# Design review: a minibinder for a putative pre-16S rRNA nuclease

The target is a putative pre-16S rRNA nuclease.

Target sequence: MPALILPLVDAATHWPERGGLVGLDLGTKTIGVAVSNPDRRLATGVETIQRKAFKQDAARLLAIAAERKVVGFVLGLPINMDGSEGPRAQSTRAFARNLANLTTLPIGLWDERLSTAAVERELIGMDVSRAKRAEVIDEHAAIFILQGALDRLANLRTGNG

Starting binder sequence: DEEKFLRTAISFSVKFLKKVMKAFKSSGGNEERRRRLRRLMRRIIRLLKRQIRDLIEYLIRNQ

Predicted complex (target, then binder):
């Protein structure tokens, strides 16, 4: 059975109570990878994958997920500020569908407009050269994507009471 | 291992902060860029504080 692909909040209802998550920042040439601790409080960087064919990239992602014993994926969804979805958002959804065929771990899509990572990437990109931007941004953007998602989920838990 | 996770996260955040500080020092008087880099540094520092607090609490709780 393919993995579920759901908005972040809905995907979280399918993850076990404890267990880490892998967060992904999908670029055109790279995939930034972050991981959370099992109680989903904090994120840290793992690596930047230099994109090749999807199968190779997915195999590396699944190896990281198995090694870290994670229970789910969080993908940043780069929706335009006006709410429309451009080619990057469409590519993210396609990547999620392809990944879902290779794992049972539920995949949460996280609206990057609600994440501090989108703001941080934009700030870094404006302030560094293209080469330095790639070097500085890759792993670190994934952390902010994942941390933003974790913080969102934590806030909802207090709001559900 | 929770301790190893937190120490790794702290190390990663420190490395990131150093990279942003280097970019700030080389920004060459671009006030807008410097202001944005300062804001980014503050956000990294905030995350680092959370990481350190969690590590200290873990160590107290487990020893």
């Amino acid at each position: 059975m393919p993995a579920l692909i759901l908005p972040l909040v809905d995907a979280a209802t399918h993850w076990p109570e404890r267990g880490g998550l892998v967060g992904l920042d999908l670029g055109t040439k790279t995939i930034g990878v972050a991981v959370s601790n099992p109680d989903r409080r904090l994120a840290t960087g793992v690596e930047t994958i230099q994109r090749k064919a999807f199968k190779q990239d997915a195999a590396r992602l699944l190896a990281i997920a198995a090694e870290r014993k994670v229970v789910g994926f969080v993908l940043g969804l780069p929706i335009n500020m006006d709410g429309s979805e451009g080619p990057r958002a469409q590519s993210t959804r396609a990547f999620a569908r392809n990944l879902a065929n290779l794992t049972t771990l539920p995949i949460g899509l996280w609206d990057e407009r609600l994440s501090t990572a989108a703001v941080e990437r934009e700030l870094i990109g404006m302030d560094v050269s293209r080469a330095k931007r790639a070097e500085v941004i890759d792993e670190h953007a994934a952390i902010f994507i994942l941390q933003g998602a974790l913080d969102r989920l934590a806030n909802l838990r207090t709001g559900n009471g | 291992d929770e301790e190893k996770f937190l120490r790794t996260a702290i190390s990663f955040s420190v490395k990131f902060l150093k990279k942003v500080m280097k970019a700030f020092k080389s920004s060459g008087g671009n006030e807008e860029r410097r202001r944005r880099l300062r804001r980014l540094m503050r956000r990294i520092i905030r995350l680092l504080k959370r990481q350190i607090r969690d590590l200290i609490e873990y160590l107290i709780r487990n020893q």

All structures and binding effects here are computed predictions, not measurements.

## 1. A9->G + L37->K

Binder A9, in helix 1, grazes target A43 and T44, while L37, in helix 2, has no steady partner. Predicted binding after these mutations is sharply reduced.

The candidate cannot be placed confidently, so the starting design remains the running best. Glycine may loosen the helix, or lysine may put charge in a hydrophobic spot.

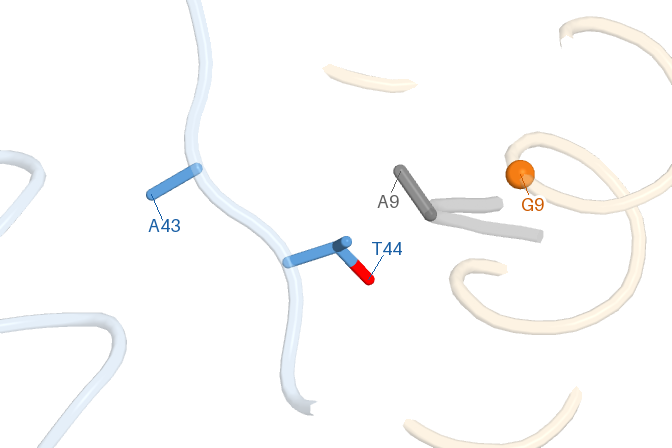
A9->G overlaid on the earlier pose near target A43 and T44, with the old residue gray, the new one orange and target residues blue. The close-ups each come from a single predicted structure, whose polar contacts are dashed; the description keeps to bonds found in a majority of the models.

## 2. F5->Y + A23->K + R39->Q

In helix 1, F5 nestles among target V35, S36, N37, L42, A43 and T44, and A23 makes no regular contact. In helix 2, R39 meets target L123. Modelled binding under these mutations is severely impaired.

No reliable complex emerges. A hydroxyl could crowd the snug F5 site, but any of the three changes might be responsible.

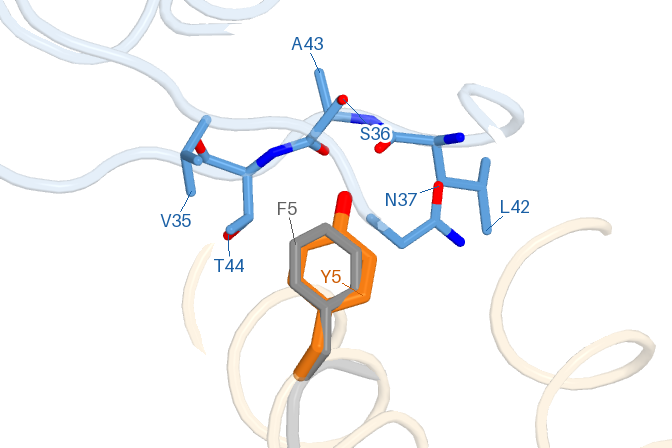
F5->Y overlaid on the earlier pose among target V35, S36, N37, L42, A43 and T44.

## 3. S26->A + D54->I

S26, late in helix 1, has no steady contact. D54, in helix 2, forms a salt bridge with target R41 and leans on target L42. Predicted affinity turns out lower.

The binder's placement becomes uncertain. Losing the charge pair is a plausible cause, though S26->A may contribute.

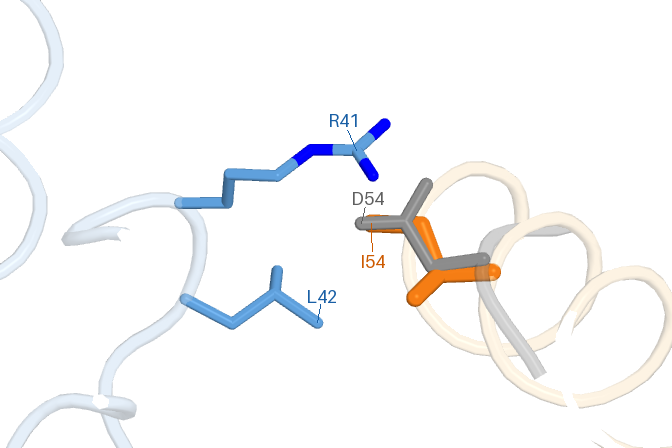
D54->I beside target R41 and L42.

## 4. F12->L

F12, in helix 1, lies against target G45, E139, H140 and I143. Checked in silico, the mutation looks like an upgrade and joins the running best.

Of those partners, L12 keeps only G45, so the contacts do not explain the gain. A smaller hydrophobic side chain may let the helix settle more comfortably.

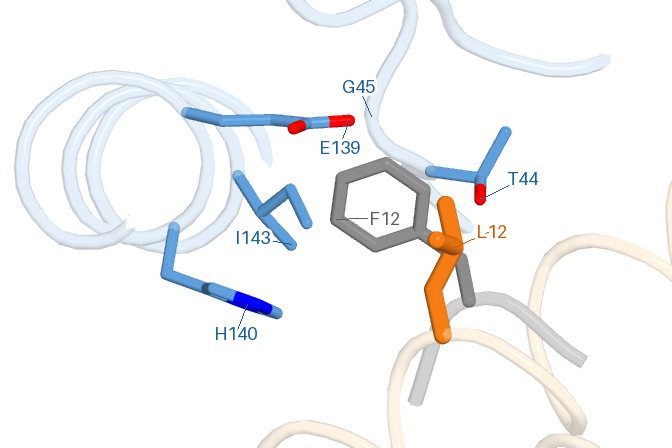
F12->L among target T44, G45, E139, H140 and I143.

## 5. L37->M

Binder L37 now brushes target L123. The mutation is predicted to destabilize the complex greatly and is dropped.

No dependable pose remains, which so faint a contact hardly explains. Branched leucine may support the binder's own fold better than flexible methionine.

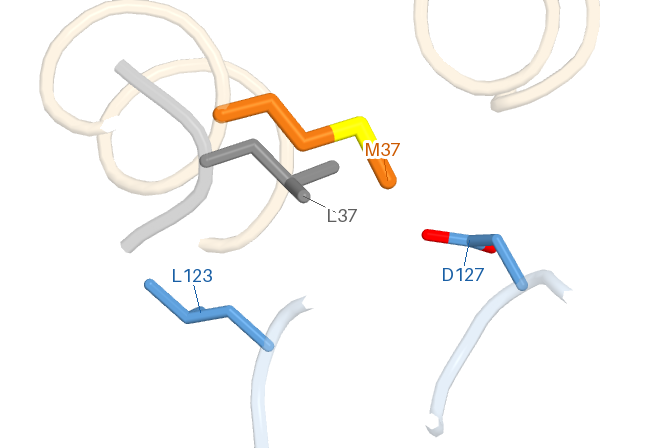
L37->M near target L123 and D127.

## 6. R61->K

R61, near the end of helix 2, makes no lasting contact with the target. Computed binding after the mutation is improved, and K61 is carried forward.

Lysine finds no partner either. Elsewhere, binder E2 gains a hydrogen bond to target N37, and binder F16 loses touch with target I124. The benefit is presumably indirect.

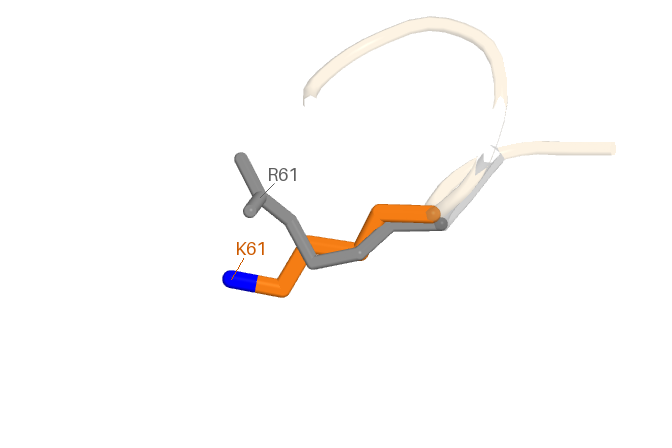
R61->K, with no target residue close enough to draw.

## 7. A23->I + R33->Y

Binder A23 has no steady partner, while R33, early in helix 2, forms a salt bridge with target D127. Predicted binding under this pair is badly impaired, and the running best stands.

The candidate has no trustworthy placement. The lost salt bridge may matter in this sequence, but neither mutation is tested alone.

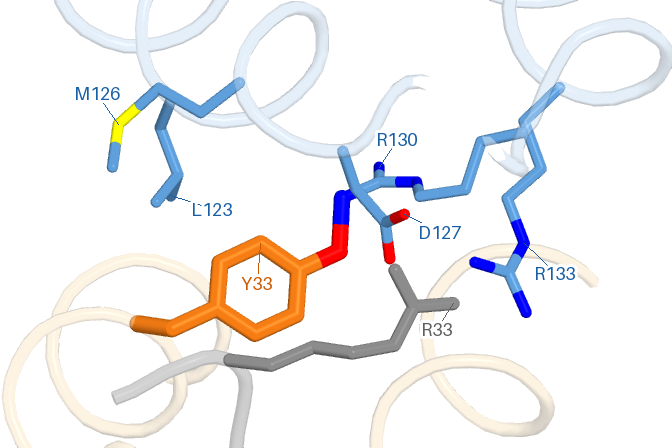
R33->Y near target L123, M126, D127, R130 and R133.

## 8. L37->M

This mutation returns in the design carrying K61, where L37 has no consistent target contact. Computed affinity turns out far lower.

Again the complex cannot be modelled with confidence. The repeat supports a role for leucine in holding the binder's shape.

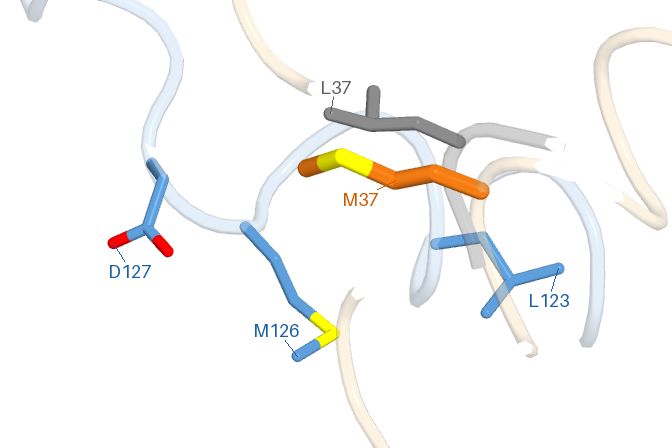
L37->M near target L123, M126 and D127.

## 9. D54->F

Binder D54 still pairs with target R41 and touches target L42. Checked in silico, the mutation looks like a major downgrade and is set aside.

F54 rests against both residues but cannot form the salt bridge. Binder R50 loses target L42, while binder F16 regains target I124. Together with candidate 3, this suggests that hydrophobic bulk cannot replace the negative charge here.

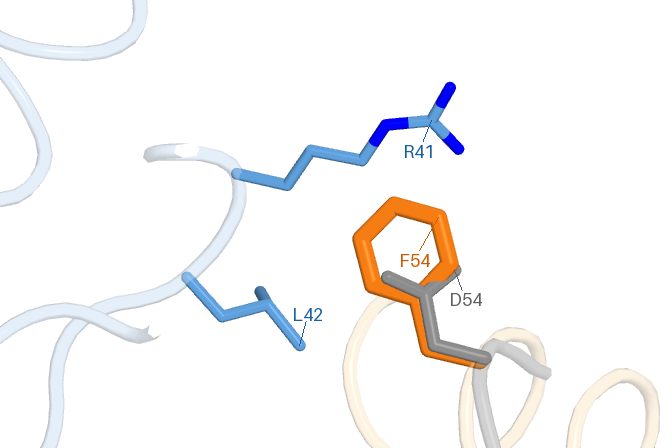
D54->F beside target R41 and L42.

## 10. S13->D + A23->I + Q51->R

In helix 1, S13 skims target H140 and A23 lacks a partner. In helix 2, Q51 sits against target L42. The combination strongly destabilizes the modelled complex and is not kept.

No convincing pose is found. Arginine at 51 might be repelled by target R41, next to L42, but its effect is not isolated.

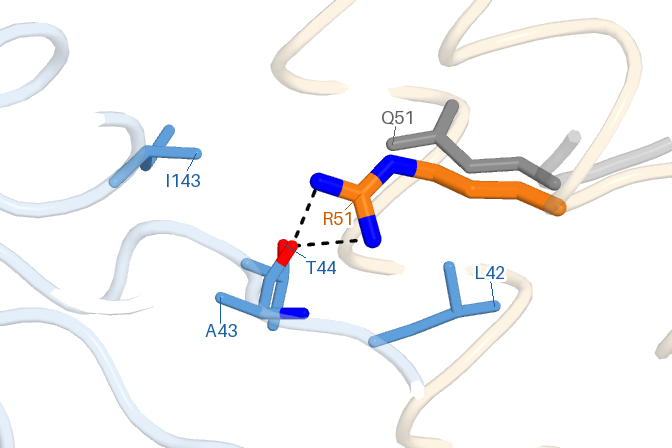
Q51->R near target L42, A43, T44 and I143.

## 11. A23->I + R43->Y

Binder A23 is still unengaged. R43, midway along helix 2, touches and hydrogen-bonds to target T116 and forms a salt bridge with target E120. Predicted binding after these mutations is improved, and both enter the running best.

I23 reaches target I124 and D127, while Y43 lies against target T116 and F144. Added nonpolar contact probably outweighs the lost polar bonds, though the credit cannot be divided.

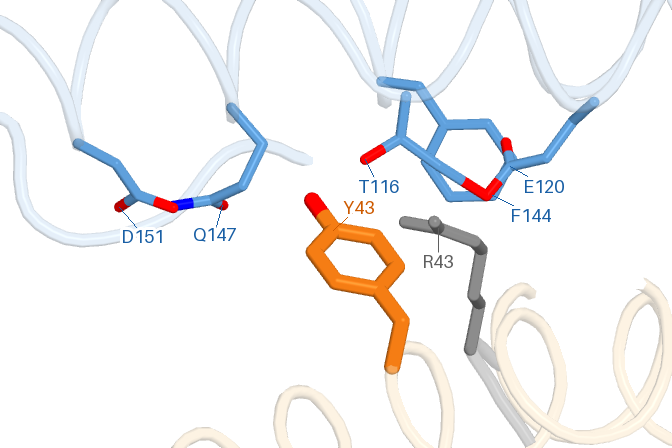
R43->Y among target T116, E120, F144, Q147 and D151.

## 12. L55->F

L55, in helix 2, has no regular contact with the target. Modelled binding under the mutation is heavily impaired, so leucine stays.

The binder has no clear placement, and interface contacts offer no explanation. The larger ring may disturb how the two helices fit together.

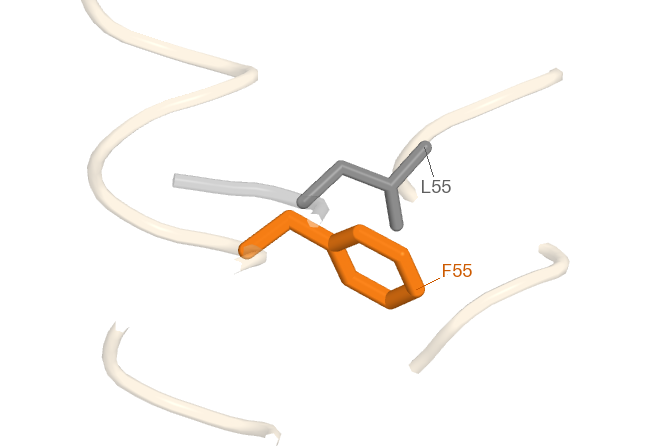
L55->F overlaid on the earlier pose, with no target residue close enough to draw.

## 13. F5->Y

Binder F5 still occupies the site lined by target V35 to N37 and L42 to T44. Predicted affinity following the mutation turns out much lower.

One added hydroxyl is enough to leave the pose unresolved. The site probably lacks room or a hydrogen-bond partner for it, which could also account for candidate 2.

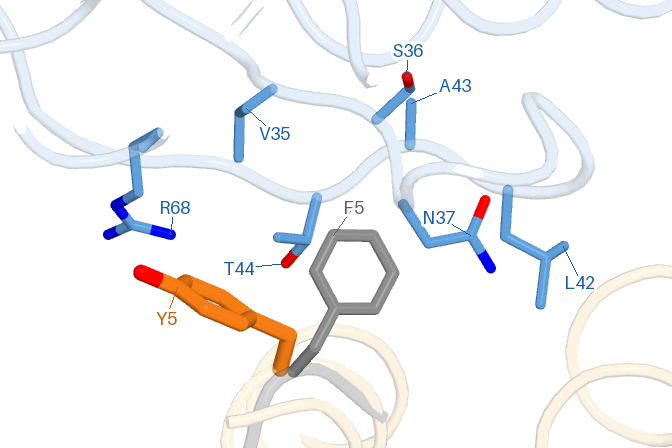
F5->Y overlaid on the earlier pose among target V35, S36, N37, L42, A43, T44 and R68.

## 14. D1->S

D1, in the loop at the binder's N-terminus, has no steady target partner. Checked in silico, the mutation looks like a wash, and the running best keeps D1.

S1 is equally unengaged, as might be expected of a loose end. A salt bridge appears between binder R36 and target E122 without evident benefit.

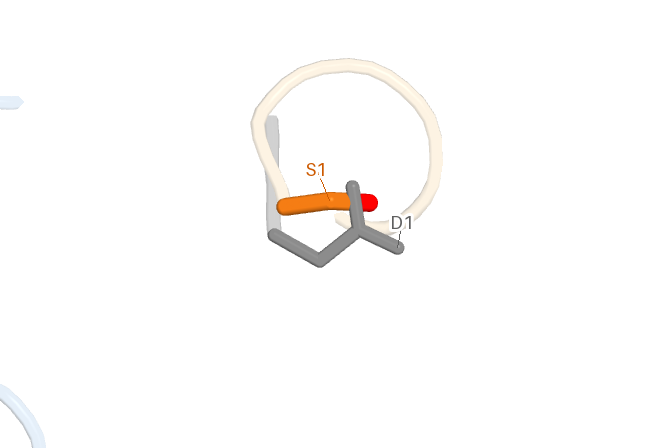
D1->S, with no target residue close enough to draw.

## 15. I23->M + Y43->F

Binder I23 contacts target I124 and D127, and binder Y43 contacts target T116 and F144. The pair is predicted to destabilize the complex severely and is dropped.

M23 shifts to target V136, and F43 keeps only target F144. Binder R33 gains contact with target M126, including a hydrogen bond to its backbone. Binder R36 trades target L123 for E122, and binder L40 loses target E120. Tyrosine's hydroxyl, isoleucine's branching or both may help seat the helices.

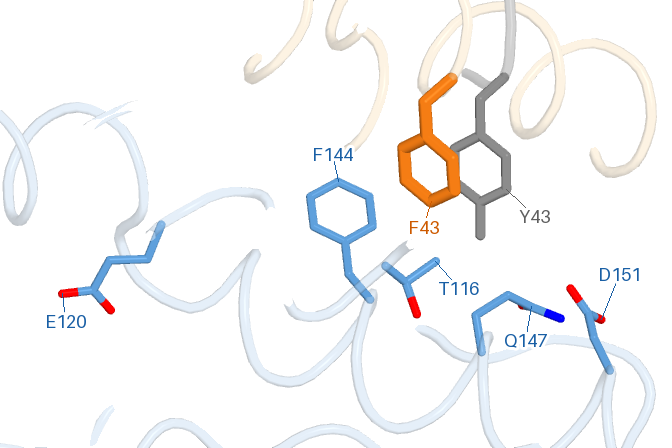
Y43->F among target T116, E120, F144, Q147 and D151.

## 16. S13->D + R33->Y + I44->L

S13 in helix 1 and I44 in helix 2 have no steady contacts, while R33 touches target D127 and forms a salt bridge with it. Computed binding after these mutations is improved, and all three are kept.

D13 hydrogen-bonds to target H140, and L44 meets target F144. Y33 spreads over target L123, M126 and D127, hydrogen-bonding to the last. Binder F16 and I23 gain target I137, and I23 also reaches target R133. Binder L12 loses a backbone hydrogen bond to target H140, and binder L40 loses target E120.

S13->D and R33->Y both appear in earlier losing candidates. Their value may depend on neighbors such as Y43 or L44, but no candidate separates these effects.

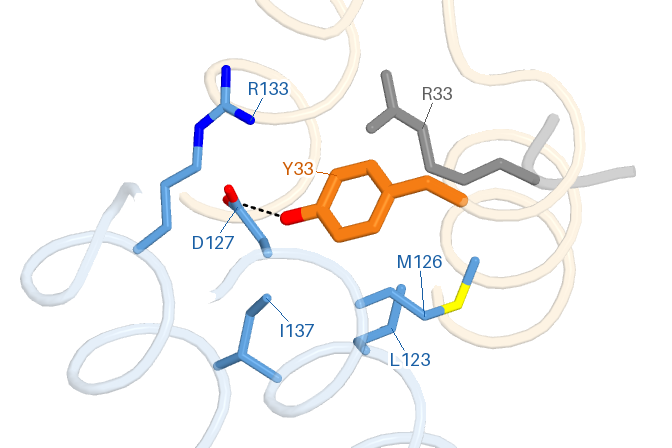
R33->Y among target L123, M126, D127, R133 and I137.

## The resulting design

Candidate 16 is the overall best, with a confidently modelled interface and far better predicted binding than the start. It carries F12->L + S13->D + A23->I + R33->Y + R43->Y + I44->L + R61->K.

Final sequence: DEEKFLRTAISLDVKFLKKVMKIFKSSGGNEEYRRRLRRLMRYLIRLLKRQIRDLIEYLIKNQ

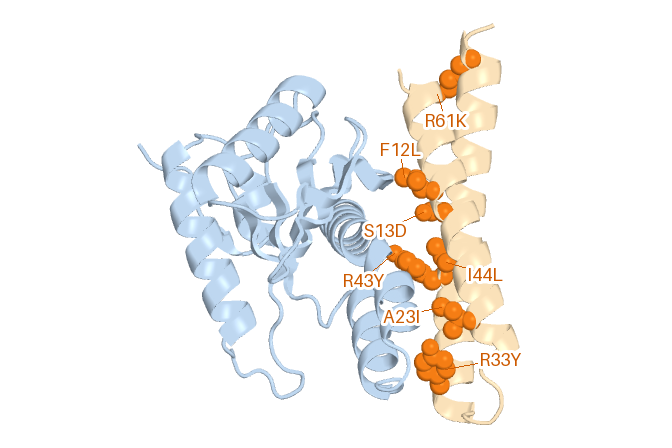
The final complex, with the target pale blue, the binder pale orange and side chains that differ from the start as orange spheres.

## What this target wants

The predictions favor phenylalanine at binder position 5, in the site around target V35 and L42, and an acidic residue at 54 facing target R41. They prefer leucine to phenylalanine at 12 and, for unclear reasons, lysine to arginine at 61.

In the favored design, binder F16, L40, Y43 and L44 form a hydrophobic cluster around target F144. Branched I23 meets target V136 and I137, acidic D13 bonds to target H140, and Y33 offers a ring and a hydrogen bond near target M126 and D127. The choices at 13, 23, 33, 43 and 44 are supported only in combination.

The predictions disfavor tyrosine at 5, hydrophobic replacements at 54, and I23->M + Y43->F. They also disfavor methionine at 37 and phenylalanine at 55, where leucines with little or no target contact may maintain the binder's fold.